Editing a minibinder against a GCN5-related N-acetyltransferase

The target was a GCN5-related N-acetyltransferase.

Target sequence: MNGFNERHTGAVYRETISSFVKDEDDKTVDGILGEIKWGWLYIEGLWIADDVRGSGLGAKLLQQLEAYALSKGVSNVRLETTSFQALDFYVKQGYTVFGQLPDMPPTFTSYFLKKQTGI

Starting binder: MARRIYVYLLNVVVKEVEPGDGERRYKLILEFLDFEGDDPDNLRLKREARFTFDLTFPDDTSDEEIERRFRAITEEKKREFLEEARRARRR

Predicted complex (target, then binder):
């Protein structure tokens, strides 16, 4: 039980936000999943189909989640990735690397990124 | 690149509500938005739906069972919302 949240937020147990894009053929081509917990938006995953890479859809989905979280008073966003391509994407979206761990998982480096939205 | 795109935003909130004796009580709130357009920066809101469910469980109900129940309701309403969106597009 989240006793601190019960005192301050009226017993919010869990909040998730997701967004996804479908094309005209009802095929899902992009998706993002996040969770709001302890005053932070955690990006759990972002997926961009290869045939729509560079279209701006991934950035739009990320911006939608950021804006939605901000509308709820949540301006701090964080995530983790082991992909250089994802790292470059998030840095271009204004995220800052604040940590990394080697061999997490073995043979990979995990990067930890954050962003404060709003002002 | 596909000419028409559809963007769906799904928000799921679970609140734990003050229980009675021997019960665990929750409020499940679903907000679904459906946007349409040809340009990620110019999407128009086409449909929205909001659902609220009050759920009560015996206090010996496992967290796994409770979560399974939340997920089942959410997926059912998500499926219905998406089916309605598809129907509106096909006419």
């Amino acid at each position: 039980m989240n006793g601190f949240n019960e005192r301050h937020t009226g017993a919010v147990y869990r909040e998730t936000i997701s967004s996804f894009v479908k094309d005209e053929d009802d095929k899902t081509v992009d998706g993002i999943l996040g969770e709001i917990k302890w005053g932070w938006l955690y990006i759990e995953g972002l997926w961009i189909a290869d045939d729509v890479r560079g279209s701006g859809l991934g950035a739009k989905l990320l911006q939608q989640l950021e804006a939605y979280a901000l509308s709820k008073g949540v301006s701090n966003v964080r995530l983790e990735t082991t992909s250089f391509q994802a790292l470059d994407f998030y840095v271009k979206q204004g995220y800052t690397v604040f940590g990394q761990l080697p061999d997490m998982p073995p043979t990979f480096t995990s990067y930890f990124l954050k962003k404060q939205t709003g002002i | 690149m596909a000419r028409r795109i559809y963007v769906y935003l799904l928000n799921v909130v679970v609140k734990e509500v003050e229980p009675g004796d021997g019960e665990r009580r929750y409020k499940l709130i679903l907000e679904f938005l459906d946007f349409e357009g040809d340009d990620p920066d110019n999407l128009r809101l086409k449909r929205e739906a909001r659902f609220t469910f009050d759920l009560t469980f015996p206090d010996d109900t496992s967290d796994e069972e409770i979560e399974r129940r939340f997920r089942a309701i959410t997926e059912e309403k998500k499926r219905e919302f998406l089916e309605e969106a598809r129907r509106a597009r096909r006419r």

All structures and changes in binding described here were computed, not measured.

1. The first variant changed binder L to P at position 10, V to T at position 13 and L to W at position 43. In the first strand, L10 had made a backbone hydrogen bond with target S18 and rested against F20, while V13 lay against target E15. Loop residue L43 had only grazed target Q64. The predicted bond with the target was far weaker than in the reference, the best design so far, which at this point was the starting binder. No reliable bound structure emerged. Proline lacks a backbone NH and may have disturbed the strand, but the three edits could not be separated.

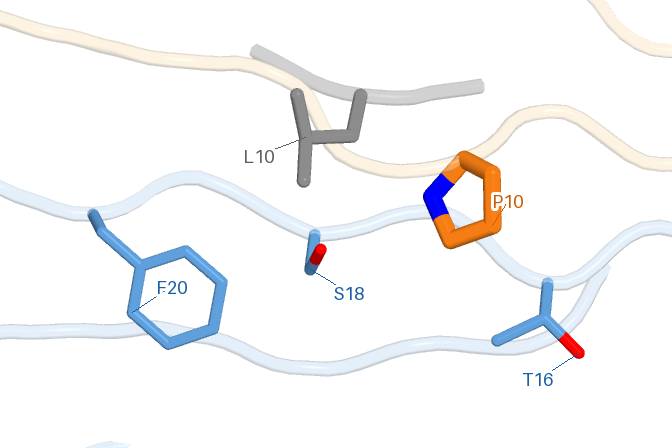
L to P at binder position 10 near target T16, S18 and F20, with the old side chain gray, the new one orange and target residues blue. Dashes in these pictures mark polar contacts in a single prediction; the text goes by what most predictions agree on, which may be fewer bonds.

2. This variant changed K to S at position 15, D to A at position 63 and L to A at position 82. Strand residue K15 had leaned on target A11 and V12. In the binder's helix, L82 had touched target F20, and D63 had no lasting contact. The variant was predicted to bind far less strongly than the reference, and it could not be placed on the target with confidence. Shortening side chains may have removed useful packing, though no single edit could be blamed.

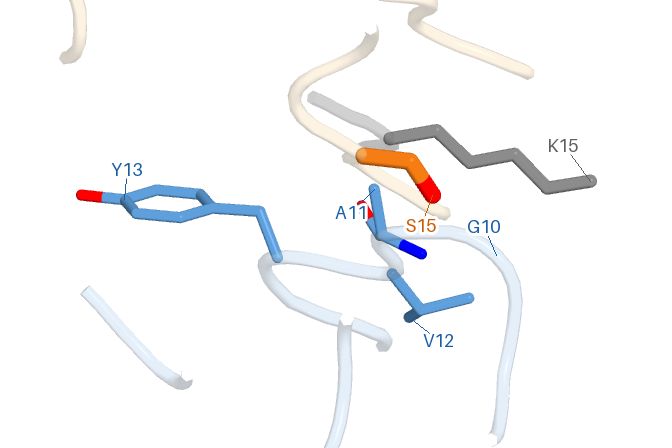
K to S at position 15 near target G10, A11, V12 and Y13, with the variant laid onto the earlier design's pose.

3. Next came Y to L at position 6, K to R at position 78 and R to F at position 86. Y6 had paired its backbone with target K22 and lain against D23 and E24. From the helix, K78 had reached target F20, and R86 had formed a salt bridge with target D26. Predicted binding worsened sharply, and the model gave no trustworthy complex. Phenylalanine cannot form a salt bridge, which offered one possible cause among the three edits.

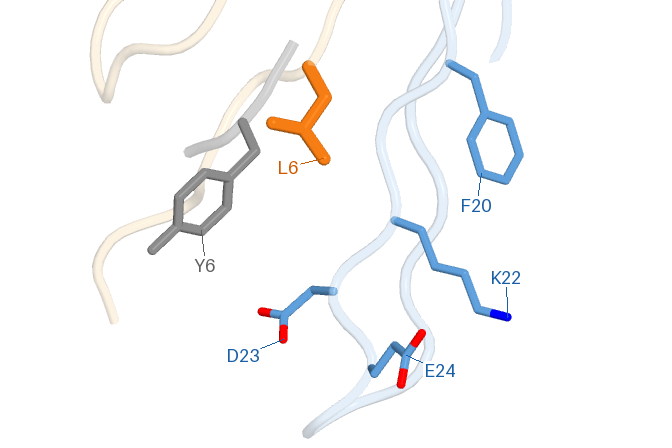
Y to L at position 6, beside target F20, K22, D23 and E24.

4. A single edit changed Y to F at position 8 in the first strand. Y8 had hydrogen-bonded through its backbone to target S19 and F20, and had packed against F20 and K22. The modelled complex was far less tight than with the reference. F8 kept all those contacts, although farther along the strand binder V14 lost its backbone bond and packing with target Y13, and nearby contacts shifted. The contacts did not explain why removing a hydroxyl cost so much.

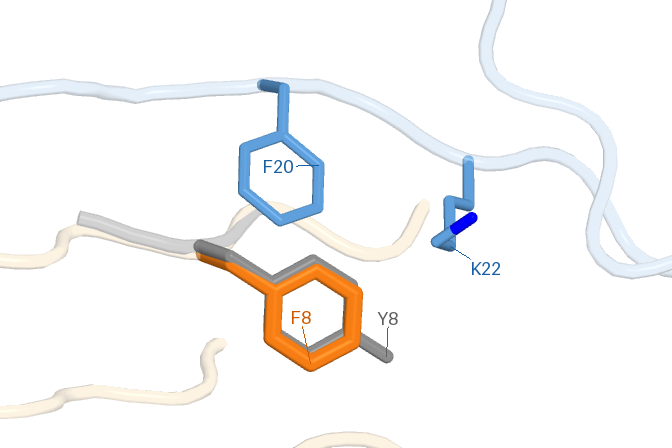
Y to F at position 8, beside target F20 and K22.

5. This variant combined E to Y at position 31, D to W at position 41 and R to Y at position 86. E31, in the second strand, had hydrogen-bonded to target Y68. Loop residue D41 had brushed target K60, and R86 had paired with target D26. Against the target, this form was predicted to perform far worse than the reference. Its position in the complex was too uncertain to read contacts from. Three charged residues had become bulky aromatics, so lost polar bonds and crowding were both plausible causes.

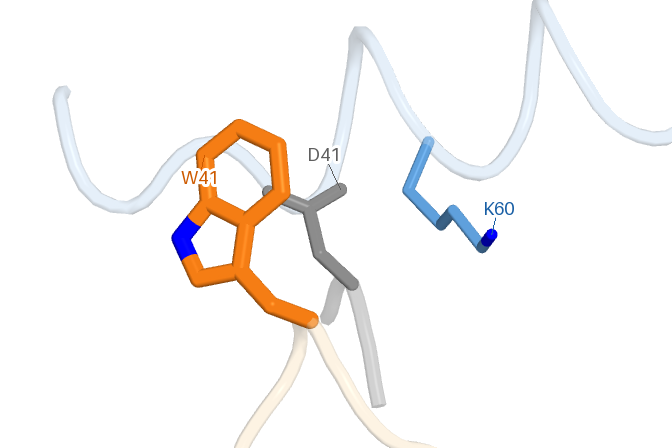
D to W at position 41 near target K60, with the variant laid onto the earlier design's pose.

6. The edit here was E to D at position 16, at the end of the first strand, where E16 had shared a backbone hydrogen bond with target A11. The computed bond with the target was weaker than in the reference. D16 lost that hydrogen bond and only skimmed target A11 and Y13. The charge was unchanged, but aspartate is shorter and less suited to strands, so the end of the pairing may have frayed.

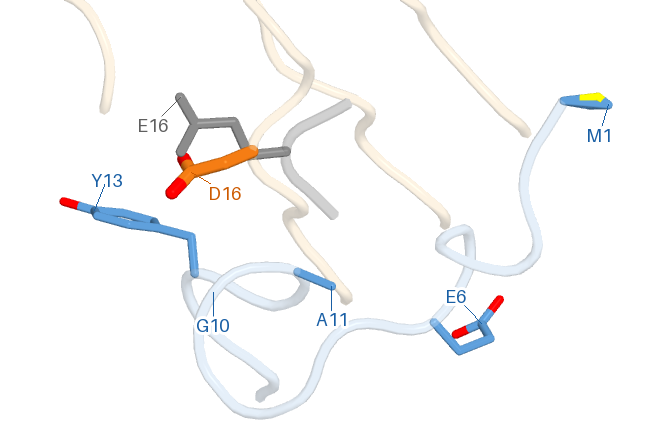
E to D at position 16, with target M1, E6, G10, A11 and Y13.

7. This variant changed V to D at position 14. V14 had paired its backbone with target Y13 and R14 and had packed against the Y13 ring. The variant was expected to bind much less strongly than the reference. D14 gained a salt bridge with target R14 but lost its backbone bond and packing with Y13. Binder N11 also lost its hydrogen bond to the backbone of target T16. The new charge pair apparently could not make up for losing a hydrophobic, strand-favoring residue.

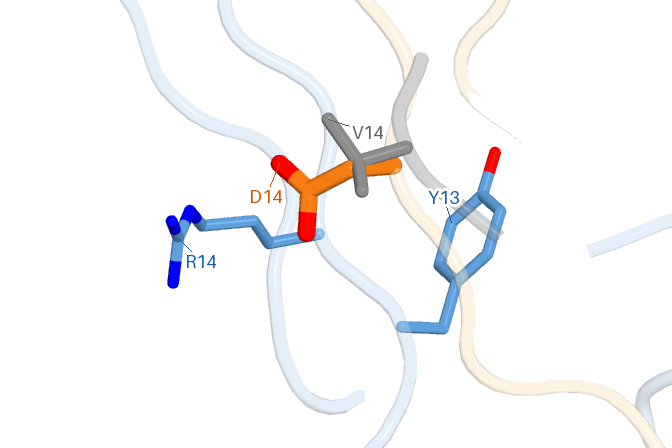
V to D at position 14, beside target Y13 and R14.

8. R to Y at position 86 was then tried alone. This helix arginine had both lain against target D26 and formed a salt bridge with it. Predicted binding fell steeply. Y86 still touched D26, but the salt bridge was gone, as was the bond from binder N11 to the target T16 backbone. The acidic target loop probably needed a positive partner, a reading consistent with variants 3 and 5, which had also put aromatics here.

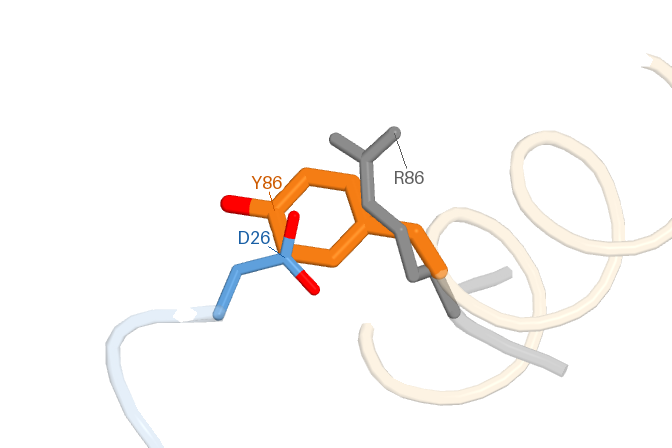
R to Y at position 86, beside target D26.

9. The next edit was R to H at position 89, near the end of the helix, where R89 had also formed a salt bridge with target D26. The complex was predicted to be much less tight than with the reference. H89 made no persistent contact with the target. Histidine is shorter and mostly uncharged at neutral pH, so it likely supplied neither the reach nor the charge that D26 favored.

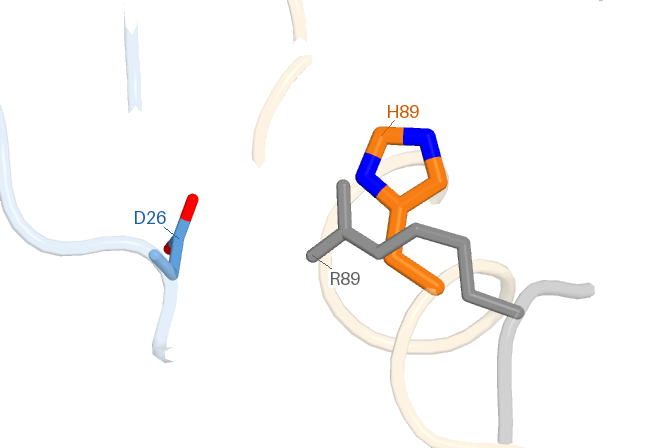
R to H at position 89, with target D26.

10. This variant changed L to S at position 10, the strand residue that had bonded with the target S18 backbone and rested on F20. In the prediction, the serine form performed worse than the reference. S10 kept the backbone bond but no longer reached F20, and binder V14 came away from the ring of target Y13. A small polar residue may have supported the paired strand less well than a hydrophobic one.

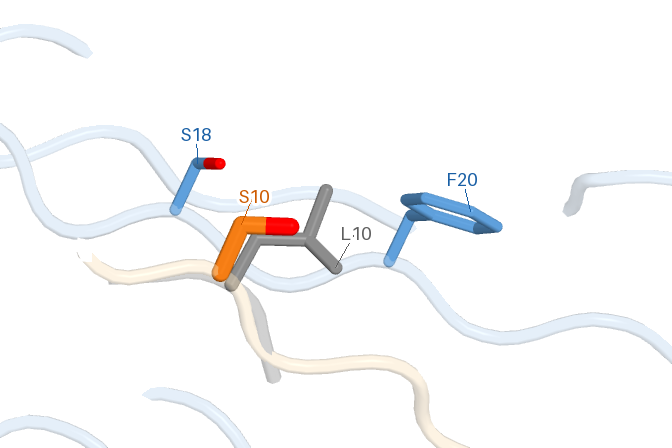
L to S at position 10, beside target S18 and F20.

11. The edit was L to Y at position 9. L9 had packed against I17 on the target's strand and Y68 on its helix. The modelled bond with the target was weaker than in the reference. Y9 left both partners, touching target S19 and hydrogen-bonding to Q64. Despite some new packing nearby, binder Y8 lost its hydrogen bond to target S19, and binder N11 lost those to E15 and T16. Accommodating the hydroxyl may have drawn the ring out of the hydrophobic patch.

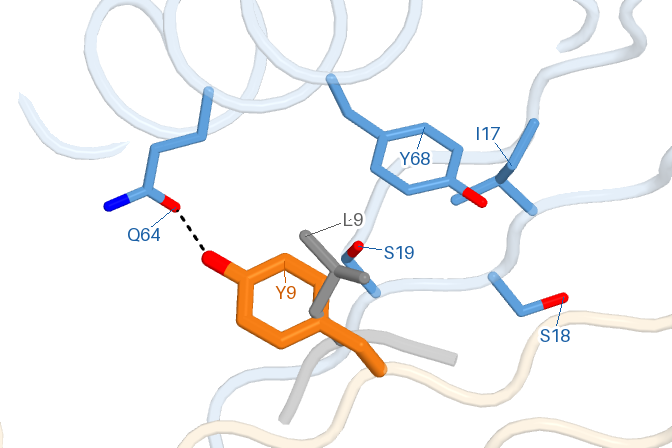
L to Y at position 9, among target I17, S18, S19, Q64 and Y68.

12. This variant changed R to D at position 71, a helix position that had made no regular contact with the target. It was predicted to bind more strongly than the reference. D71 formed a salt bridge with target R14, taking over from binder E67. E67 now hydrogen-bonded to and packed against target Y13, which binder Y26 also touched. Reversing the charge probably turned repulsion from R14 into attraction and freed E67 for a new partner. This variant became the reference.

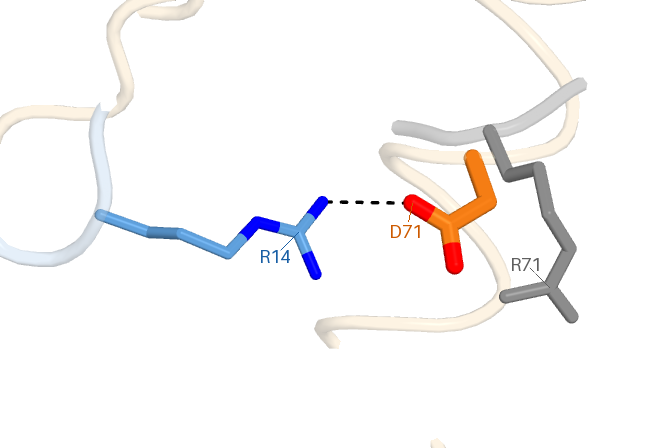
R to D at position 71, with target R14.

13. With D71 in place, the next variant changed L to F at position 9, N to V at position 11 and K to R at position 27. L9 had touched target I17 and Y68. N11 had hydrogen-bonded to target E15, Y68 and the T16 backbone, and had also packed against Y68. K27, in the second strand, had no stable contact. Predicted binding improved. F9 kept I17 and Y68 and added Q64, V11 retained only the packing against Y68, and R27 stayed clear of the target. Binder V14 gained packing with target R14, while K78 left F20. Hydrophobic coverage around Y68 may have outweighed the lost hydrogen bonds, though no edit was tested alone. All three were carried into the new reference.

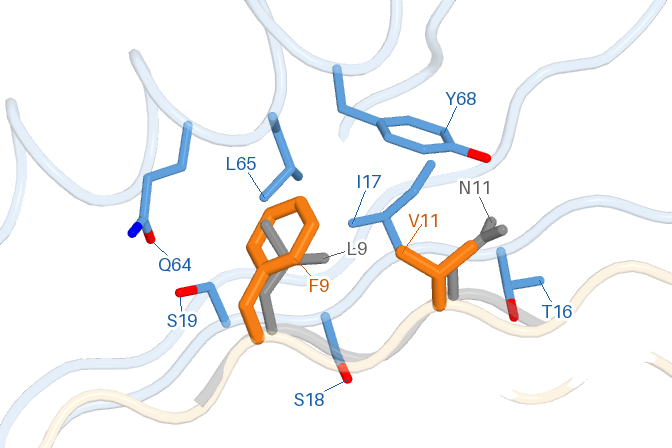
L to F at position 9 and N to V at position 11, with target T16, I17, S18, S19, Q64, L65 and Y68.

14. This variant combined L to P at position 10, V to I at position 14 and L to I at position 82. L10 had engaged target S18 and F20, V14 had paired with and packed against target Y13 and R14, and L82 had touched F20. The computed complex was far less tight than with the reference. All three positions kept their contacts, and I82 also reached target K22. However, binder Y8 lost its hydrogen bond to target S19, and F9 moved from I17 toward S19 and L65. As in variant 1, strain from proline was a reasonable but unproven suspect.

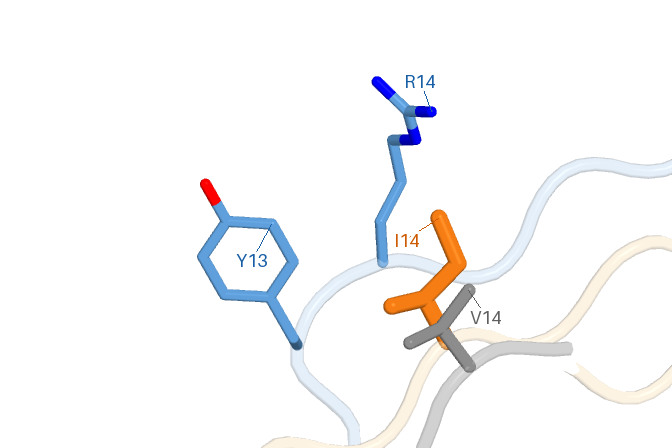
V to I at position 14, beside target Y13 and R14.

15. The edit here was I to L at position 5, at the start of the first strand, where I5 had sat against target V21. The leucine form was predicted to perform about on a par with the reference. L5 kept V21 and also reached target L57, while binder R4 lost its backbone hydrogen bond to target E24. Either hydrophobic side chain seemed to suit this spot, and the reference was retained.

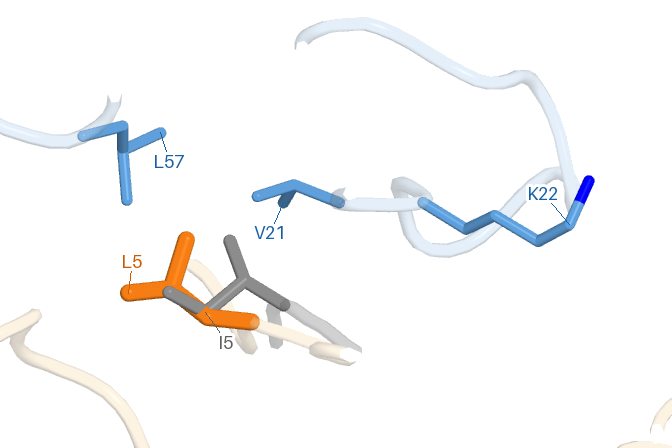
I to L at position 5, near target V21, K22 and L57.

16. This variant changed R to K at position 3, L to V at position 10 and V to L at position 17. Loop residues R3 and V17 had only grazed target E24 and T9, respectively, while L10 had bonded with S18 and rested on F20. The predicted bond with the target was about as strong as in the reference, so the edits were not kept. K3 brushed target V52, L17 made no lasting contact, and binder R4 lost its bond to E24. V10 kept the S18 bond but lost F20, which binder K78 touched again, and binder L43 gained contact with target K60. Since serine had also lost F20 and fared worse, strand preference or hydrophobicity may have mattered more than that contact.

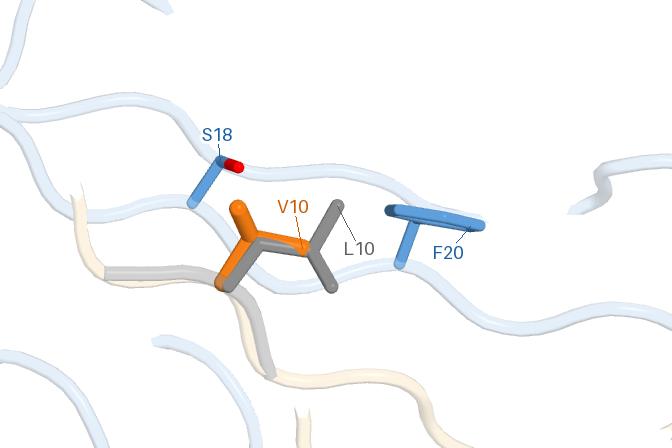
L to V at position 10, beside target S18 and F20.

The best design overall was variant 13, which was predicted to bind better than the start and had a confidently modelled interface. It carried L to F at position 9, N to V at position 11, K to R at position 27 and R to D at position 71.

Final binder: MARRIYVYFLVVVVKEVEPGDGERRYRLILEFLDFEGDDPDNLRLKREARFTFDLTFPDDTSDEEIERRFDAITEEKKREFLEEARRARRR

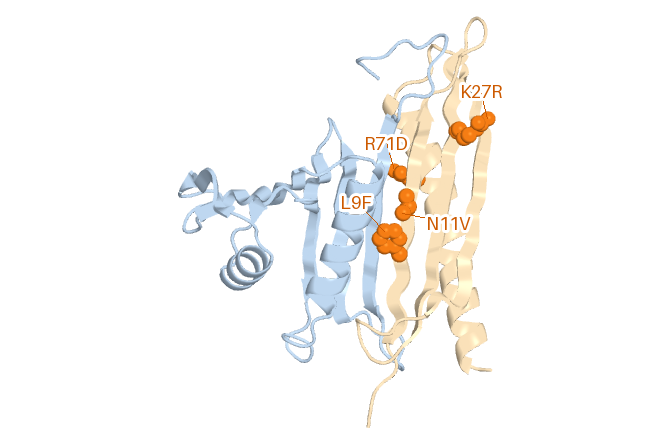
The whole final complex, with the target pale blue, the binder pale orange and the side chains that differ from the start as orange spheres.

Against this target, the predictions favored a binder strand paired along target A11 to K22, through the backbones of binder positions 6, 8, 10, 12, 14 and 16. They favored hydrophobic side chains along it: isoleucine or leucine at 5 by target V21, leucine or perhaps valine at 10, and valine at 14 by target Y13. Phenylalanine at 9 and valine at 11, tested as part of one set of edits, suited the patch around target I17 and Y68. Tyrosine was preferred at 8 and glutamate at 16.

On the binder's helix, the predictions favored complementary charges, with aspartate at 71 facing target R14 and arginines at 86 and 89 facing target D26. They argued against replacing those arginines with aromatics or histidine, and against phenylalanine at 8, tyrosine at 9, serine or probably proline at 10, and aspartate at 14 or 16. A new salt bridge was favored when it came from the helix and left the strand pairing intact.